Side-chain changes in a minibinder against a DUF302 domain-containing protein

The target was a protein containing DUF302, a domain of unknown function. Its site was largely helical and rich in leucine, methionine and tryptophan. The binder was a 69-residue chain with three helices at the interface.

Target sequence: MKKLLSKWLLGNIAEKYTTNAPFGKVFETLTEVVKDYDFNVVAVHDLKETFKKKNLPIPNDFEYRIVQICNAEKSHRALTKMSFDMGIMMPKSIIIAQKNGQTSLRFMKMKPWMVGLMFPEINIAPMSKMVMKTITEIVKETIKKVK

Starting binder sequence: GLSPAEALLAWVSQWPPEEAFRRSLKGFAKYVKNQGGVPEETKREFVSFARLFRPDFTLEELKEYLKNN

Co-folded model of the target and the binder:
Amino acid sequence: MKKLLSKWLLGNIAEKYTTNAPFGKVFETLTEVVKDYDFNVVAVHDLKETFKKKNLPIPNDFEYRIVQICNAEKSHRALTKMSFDMGIMMPKSIIIAQKNGQTSLRFMKMKPWMVGLMFPEINIAPMSKMVMKTITEIVKETIKKVK
Amino acid sequence: GLSPAEALLAWVSQWPPEEAFRRSLKGFAKYVKNQGGVPEETKREFVSFARLFRPDFTLEELKEYLKNN
Repeated sequence: MKKLLSKWLLGNIAEKYTTNAPFGKVFETLTEVVKDYDFNVVAVHDLKETFKKKNLPIPNDFEYRIVQICNAEKSHRALTKMSFDMGIMMPKSIIIAQKNGQTSLRFMKMKPWMVGLMFPEINIAPMSKMVMKTITEIVKETIKKVK
Repeated sequence: GLSPAEALLAWVSQWPPEEAFRRSLKGFAKYVKNQGGVPEETKREFVSFARLFRPDFTLEELKEYLKNN
């Protein structure tokens, strides 16, 4: 059951976009594009730096950051007007990583019907759909700009 | 917070497979009604998910269920 569900999730909601552009350029461009879509970067977790601080070995050509983004107005409305439990899926994360000379952008794109199943008492699906469309557009625009 | 994958896993794991199937089907039908219908692709996505709990579930069965619910 766990293996089948995990494989299903990776095949159906895990998005990945790749580029040959340098990691640093992709990261800088991503943080600029996020602002153009009325989101803010609220945290960046640099795993390369975390591993270095813990004296763990760093593979060659390794870069890995988790970029957490938020639209404060949408988050406020979701938590105060729709469901306090929406915080369990906040903030949204975009992974930027480098491996084998390529930079990738990854995120989980939750389908609106899935969110509808989890929150049946409120009509959250339209907002969820808009947020996932926006995150998809942010990632696609970032890839376009770094070409 | 939980990743989207972890959230869905936690939600569906509350029940044994038969109940997870029934609740998912009922919840999807409510979603479809609230949206005024959904694309064929969305129905196929749900069937793919529901087959994790009832492997012989079909799109035709879903469509029949949606007619009556």

All structures and binding outcomes were computed, and none was checked by experiment. Each mutant of the binder was compared with the reference, the best design up to that point.

(1) Given F28H/K30E/E45K, the mutant was expected to fall far short of the reference in binding. It had no reliable pose. Binder Phe28 had packed on target Trp113, Lys30 had hydrogen-bonded to the backbone of target Pro120, and Glu45 had formed a salt bridge with target Lys111. Charge reversal at 45 could have introduced repulsion, but its effect was not isolated.

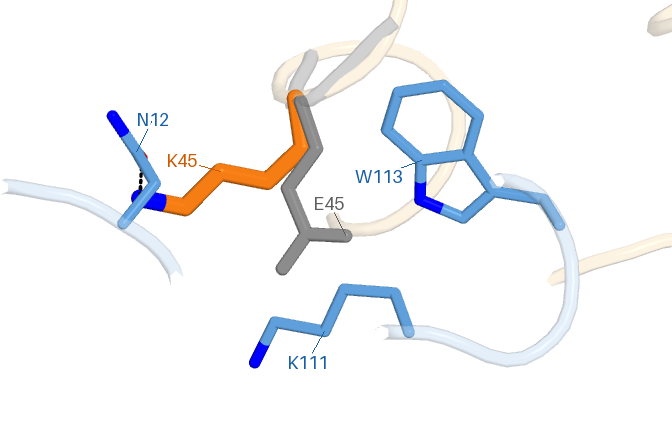
The E45K mutation near target Asn12, Lys111 and Trp113, with the old side chain gray, the new one orange and target residues blue. Dashes in these pictures mark polar contacts in a single prediction; the text goes by what most predictions agree on, which may be fewer bonds.

(2) L8I/G27A/F46R probably made a much worse binder, and no dependable complex was modelled. Binder Leu8 had rested on target Met114, Gly27 had grazed target Leu117, and Phe46 had packed on target Trp113. Burying arginine in place of an aromatic ring was one plausible cost.

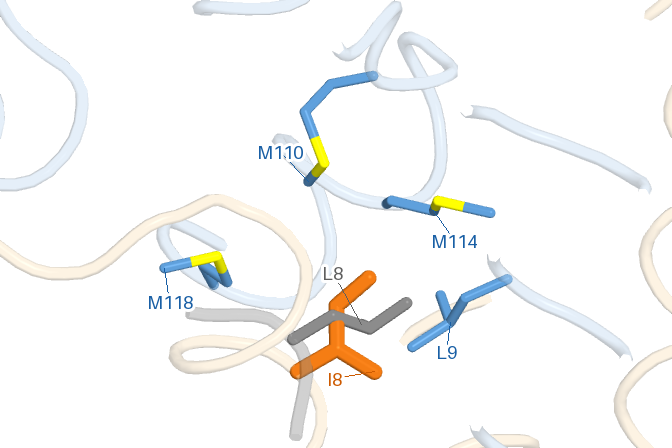
The L8I mutation beside target Leu9, Met110, Met114 and Met118.

(3) According to the prediction, L8F made the binder far better at holding the target. In helix 1, leucine had packed only on target Met114, whereas phenylalanine also reached Met110, Leu117 and Met118. The broad ring apparently filled this hydrophobic patch more completely, outweighing a lost backbone hydrogen bond between binder Leu2 and target Ile88. This mutant became the reference.

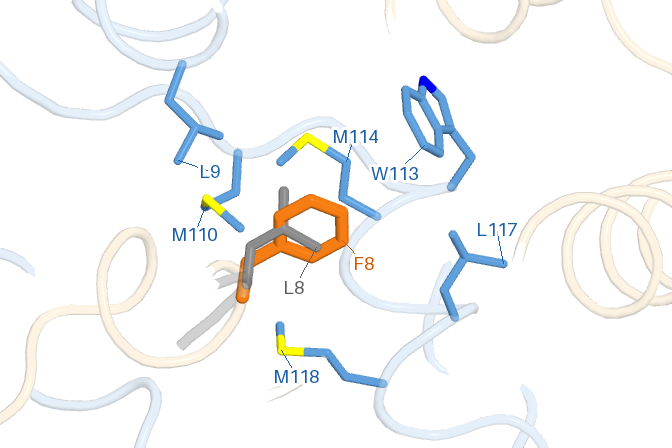
The L8F mutation among target Met110, Met114, Leu117 and Met118.

(4) One would have expected F8K/Y31T to bind much more weakly than the reference. No credible pose emerged. The mutations put a charge where binder Phe8 had met target methionines and removed the Tyr31 ring from target Pro112, Trp113 and Ala125. Either could have contributed.

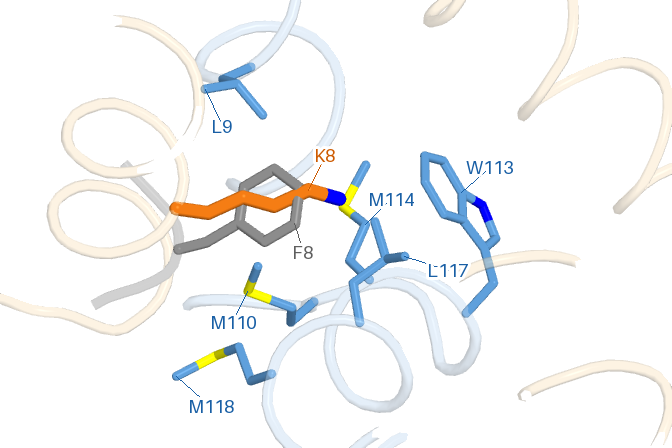
The F8K mutation among target Met110, Met114, Leu117 and Met118.

(5) L2Y/E45I strengthened predicted binding. Binder Tyr2 lay on target Ile88, as leucine had. In helix 3, Ile45 gave up the glutamate's salt bridge to target Lys111 and hydrogen bond to Trp113, packing instead on Trp8 and Lys111. Binder Trp11 also gained a hydrogen bond to the backbone of target Leu117. Nonpolar packing may have repaid the lost polar contacts, although neither mutation was tested alone. Both were carried forward.

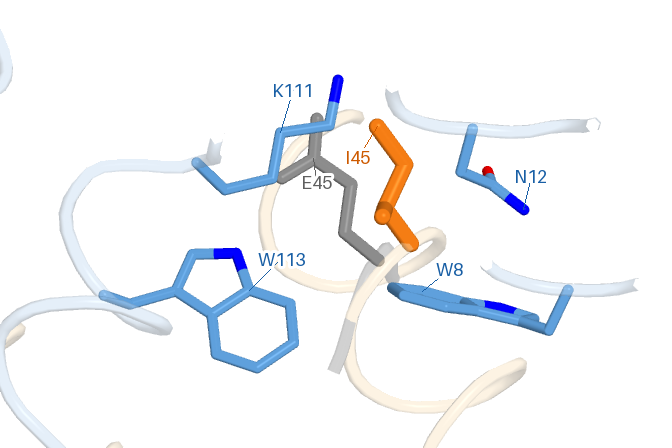
The E45I mutation near target Trp8, Lys111 and Trp113.

(6) With F28A, the binder was expected to fall well below the reference in affinity. The Phe28 ring in helix 2 had packed on target Trp113, and with only a methyl group there, no convincing pose was found. The ring probably supported the interface, the binder's own fold, or both.

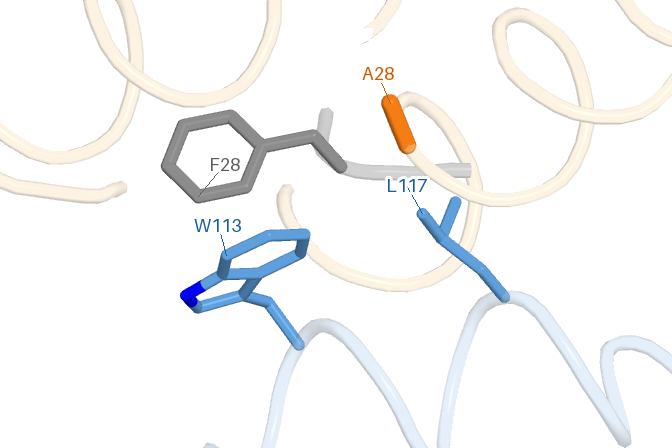
The F28A mutation beside target Trp113 and Leu117.

(7) S48L was predicted to give a much poorer binder. Binder Ser48 had hydrogen-bonded to target Trp8, whereas leucine made only glancing contact with it. The larger side chain evidently supplied little packing in exchange for the hydroxyl group.

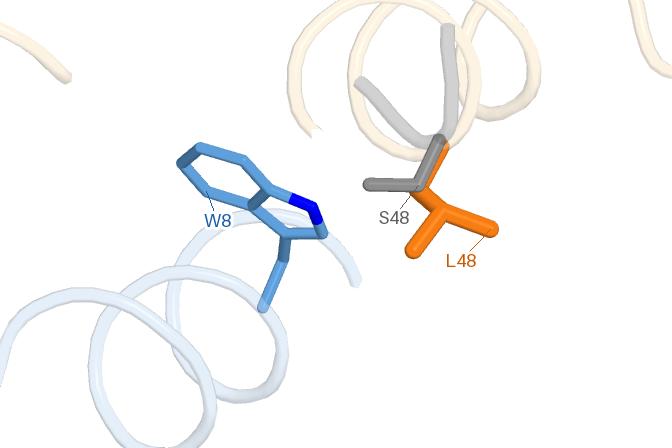
The S48L mutation beside target Trp8.

(8) In the prediction, Y2H/W11F/K30R improved the binder's hold on the target. Binder Phe11 still packed on target Leu117 and Met118 but lacked tryptophan's backbone hydrogen bond. His2 only brushed target Ile88, and Arg30 lost lysine's hydrogen bond to target Pro120. Binder Ser13 gained contact with target Lys2, but these changes did not readily explain the improvement. The triple mutant became the reference.

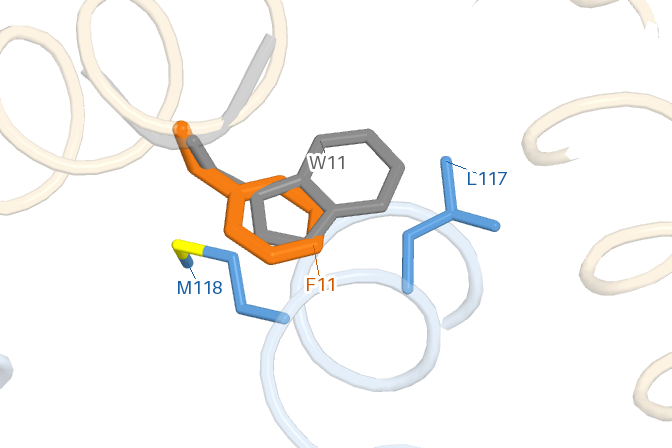
The W11F mutation beside target Leu117 and Met118.

(9) One would have expected A5V to bind about as tightly as the reference. Binder Ala5 had skimmed target Leu9, Ile13, Met108 and Met110, and valine packed on Met108. The added contact brought no clear benefit, and alanine was kept.

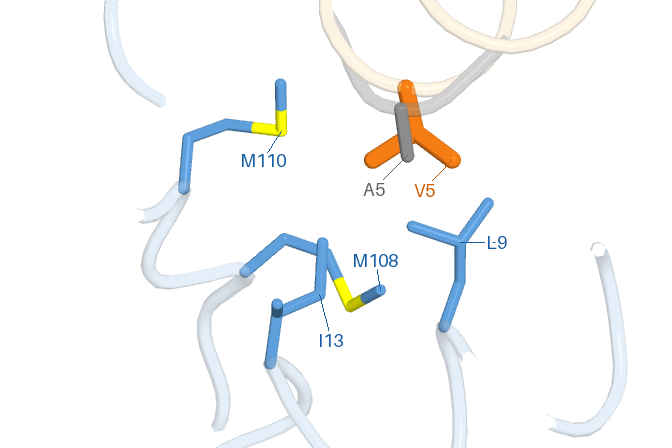
The A5V mutation near target Leu9, Ile13, Met108 and Met110.

(10) F8E greatly weakened computed binding. Glutamate still touched target Met114 and Met118 but lost the ring's contacts with Leu9, Met110 and Leu117. Reduced packing and the cost of burying a carboxylate were likely causes, consistent with phenylalanine's advantage over leucine here.

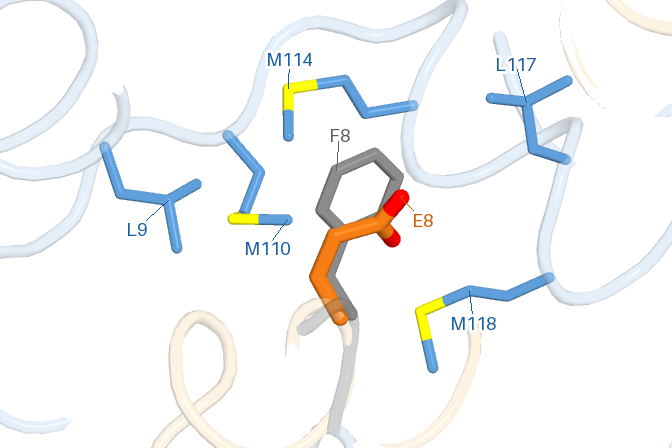
The F8E mutation among target Leu9, Met110, Met114, Leu117 and Met118.

(11) Given F11W/R30K/S48E, binding was expected to fall short of the reference. Binder Trp11 and Lys30 recovered their hydrogen bonds to the target backbone, while Glu48 lost serine's bond to target Trp8 and merely grazed Trp8 and Asn12. That loss echoed S48L, but the two reversions could also have mattered.

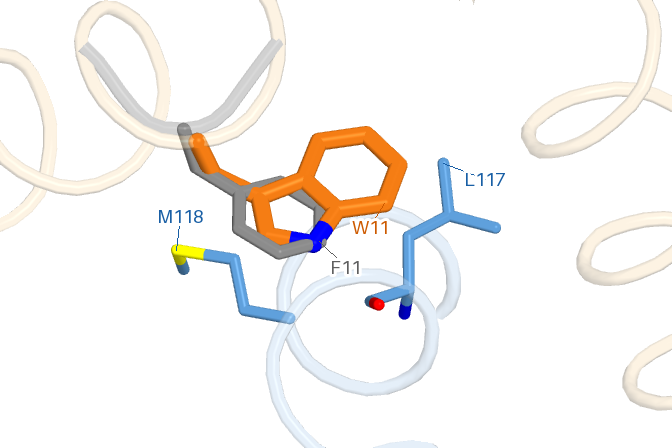
The F11W mutation beside target Leu117 and Met118.

(12) L9A/F49H probably produced a far weaker binder, with no trustworthy pose. Binder Leu9 had packed on target Lys2 and Leu5, and Phe49 on target Leu5, Trp8 and Trp113. Shortening one side chain and making the other more polar presumably depleted the packing around Leu5, although their shares were unknown.

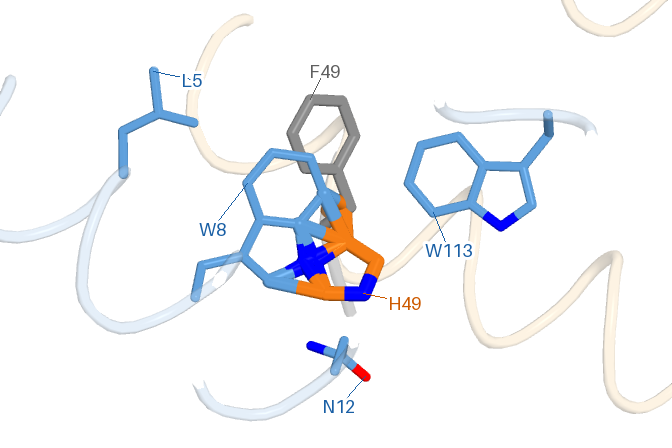
The F49H mutation among target Leu5, Trp8, Asn12 and Trp113.

(13) According to the prediction, L52I left the binder about as good at holding the target. Like leucine, isoleucine packed on target Leu4, Leu5 and Trp8, suggesting that this helix 3 position tolerated different branching at the same size. Leucine was retained.

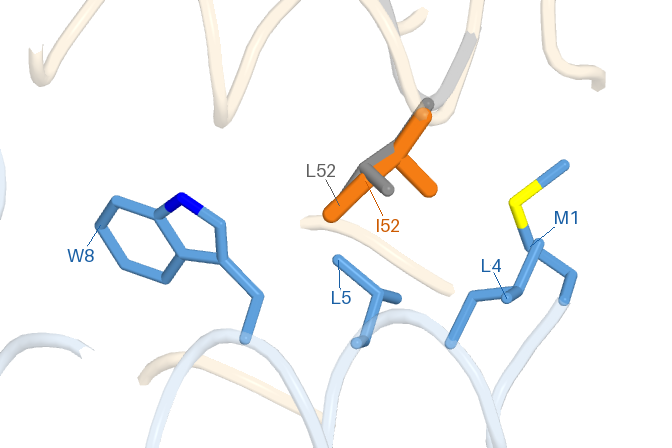
The L52I mutation near target Met1, Leu4, Leu5 and Trp8.

(14) The S24I mutant would have been expected to match the reference in affinity. Isoleucine packed on target Leu117, which serine had scarcely reached. However, binder Phe8 lost contact with target Leu9, and Ser13 with target Lys2, perhaps offsetting the gain. The mutation was not kept.

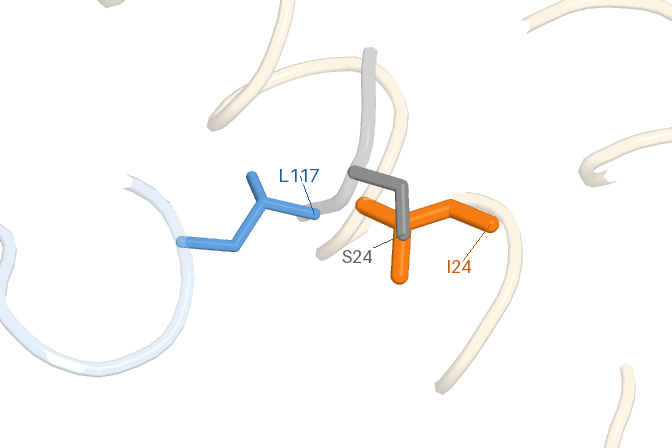
The S24I mutation beside target Leu117.

(15) S24K/L52F sharply weakened predicted binding and left the pose uncertain. Lysine could have brought a charge near target Leu117, while phenylalanine may have been too bulky for the space among target Leu4, Leu5 and Trp8. Both positions had accepted isoleucine, but the two possible causes could not be separated.

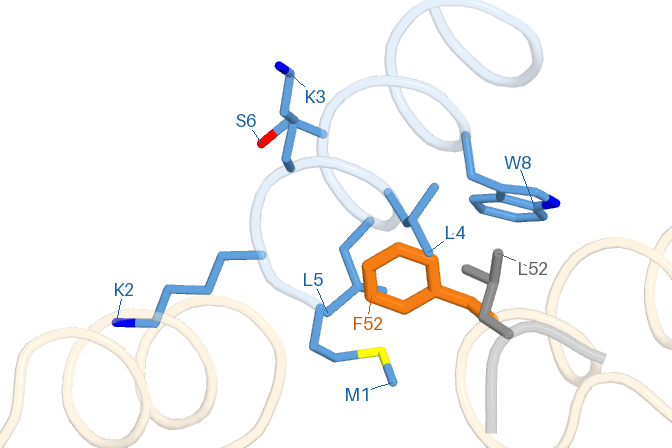
The L52F mutation, laid onto the earlier design's pose, near target Leu4, Leu5 and Trp8.

(16) With F11M/Y31Q/I45V, the mutant was expected to bind roughly as well as the reference. Binder Met11 kept the contacts with target Leu117 and Met118. Gln31 retained target Trp113 but lost Pro112 and Ala125, and Val45 retained target Trp8 but lost Lys111. These positions therefore seemed to allow some variation, at least in combination. The reference was unchanged.

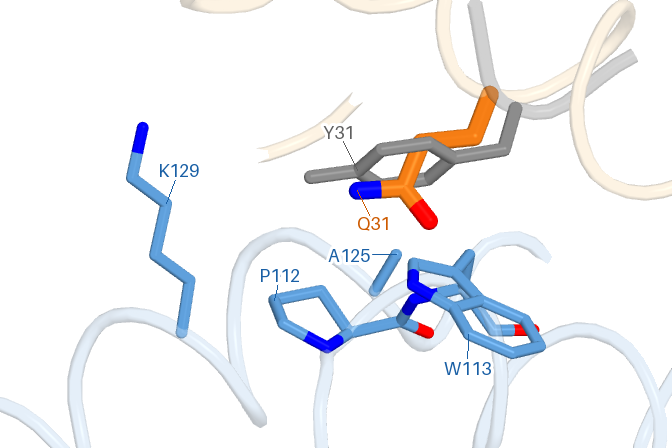
The Y31Q mutation near target Pro112, Trp113, Ala125 and Lys129.

The best design overall was mutant 8, which differed from the start by L2H/L8F/W11F/K30R/E45I. Its interface was modelled with confidence, and it was predicted to bind far better than the starting design.

Final binder sequence: GHSPAEAFLAFVSQWPPEEAFRRSLKGFARYVKNQGGVPEETKRIFVSFARLFRPDFTLEELKEYLKNN

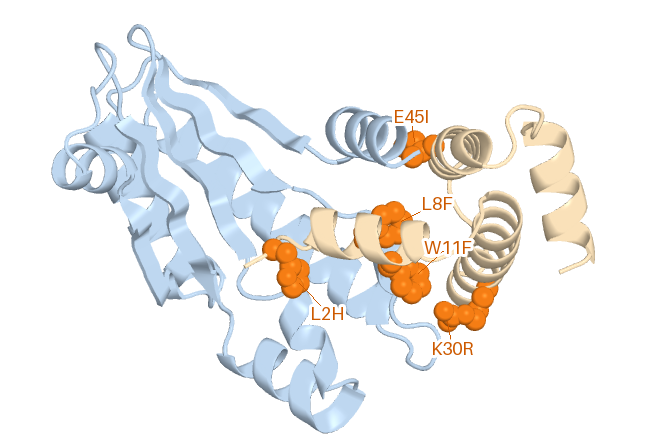
The final complex, with the target pale blue, the binder pale orange and the side chains that differ from the start as orange spheres.

For this target, the predictions favored a mostly hydrophobic interface with a few specific requirements. The clearest were phenylalanine at binder position 8, against target Met110, Met114, Leu117 and Met118; phenylalanine at 28, against target Trp113; and serine at 48, hydrogen-bonded to target Trp8. Binder Leu9, Phe46 and Phe49 extended the packing over target Leu5, Trp8 and Trp113, although they were only ever changed alongside other residues. Position 52 accepted leucine or isoleucine, while 11 and 45 appeared to suit a range of nonpolar side chains.

The predictions argued against a charge at 8, truncation at 28 and loss of the serine hydrogen bond at 48. Less certainly, they disfavored polar replacements at 46 and 49 and a bulky ring at 52. Extra hydrophobic contact at 5 or 24 offered no clear predicted gain.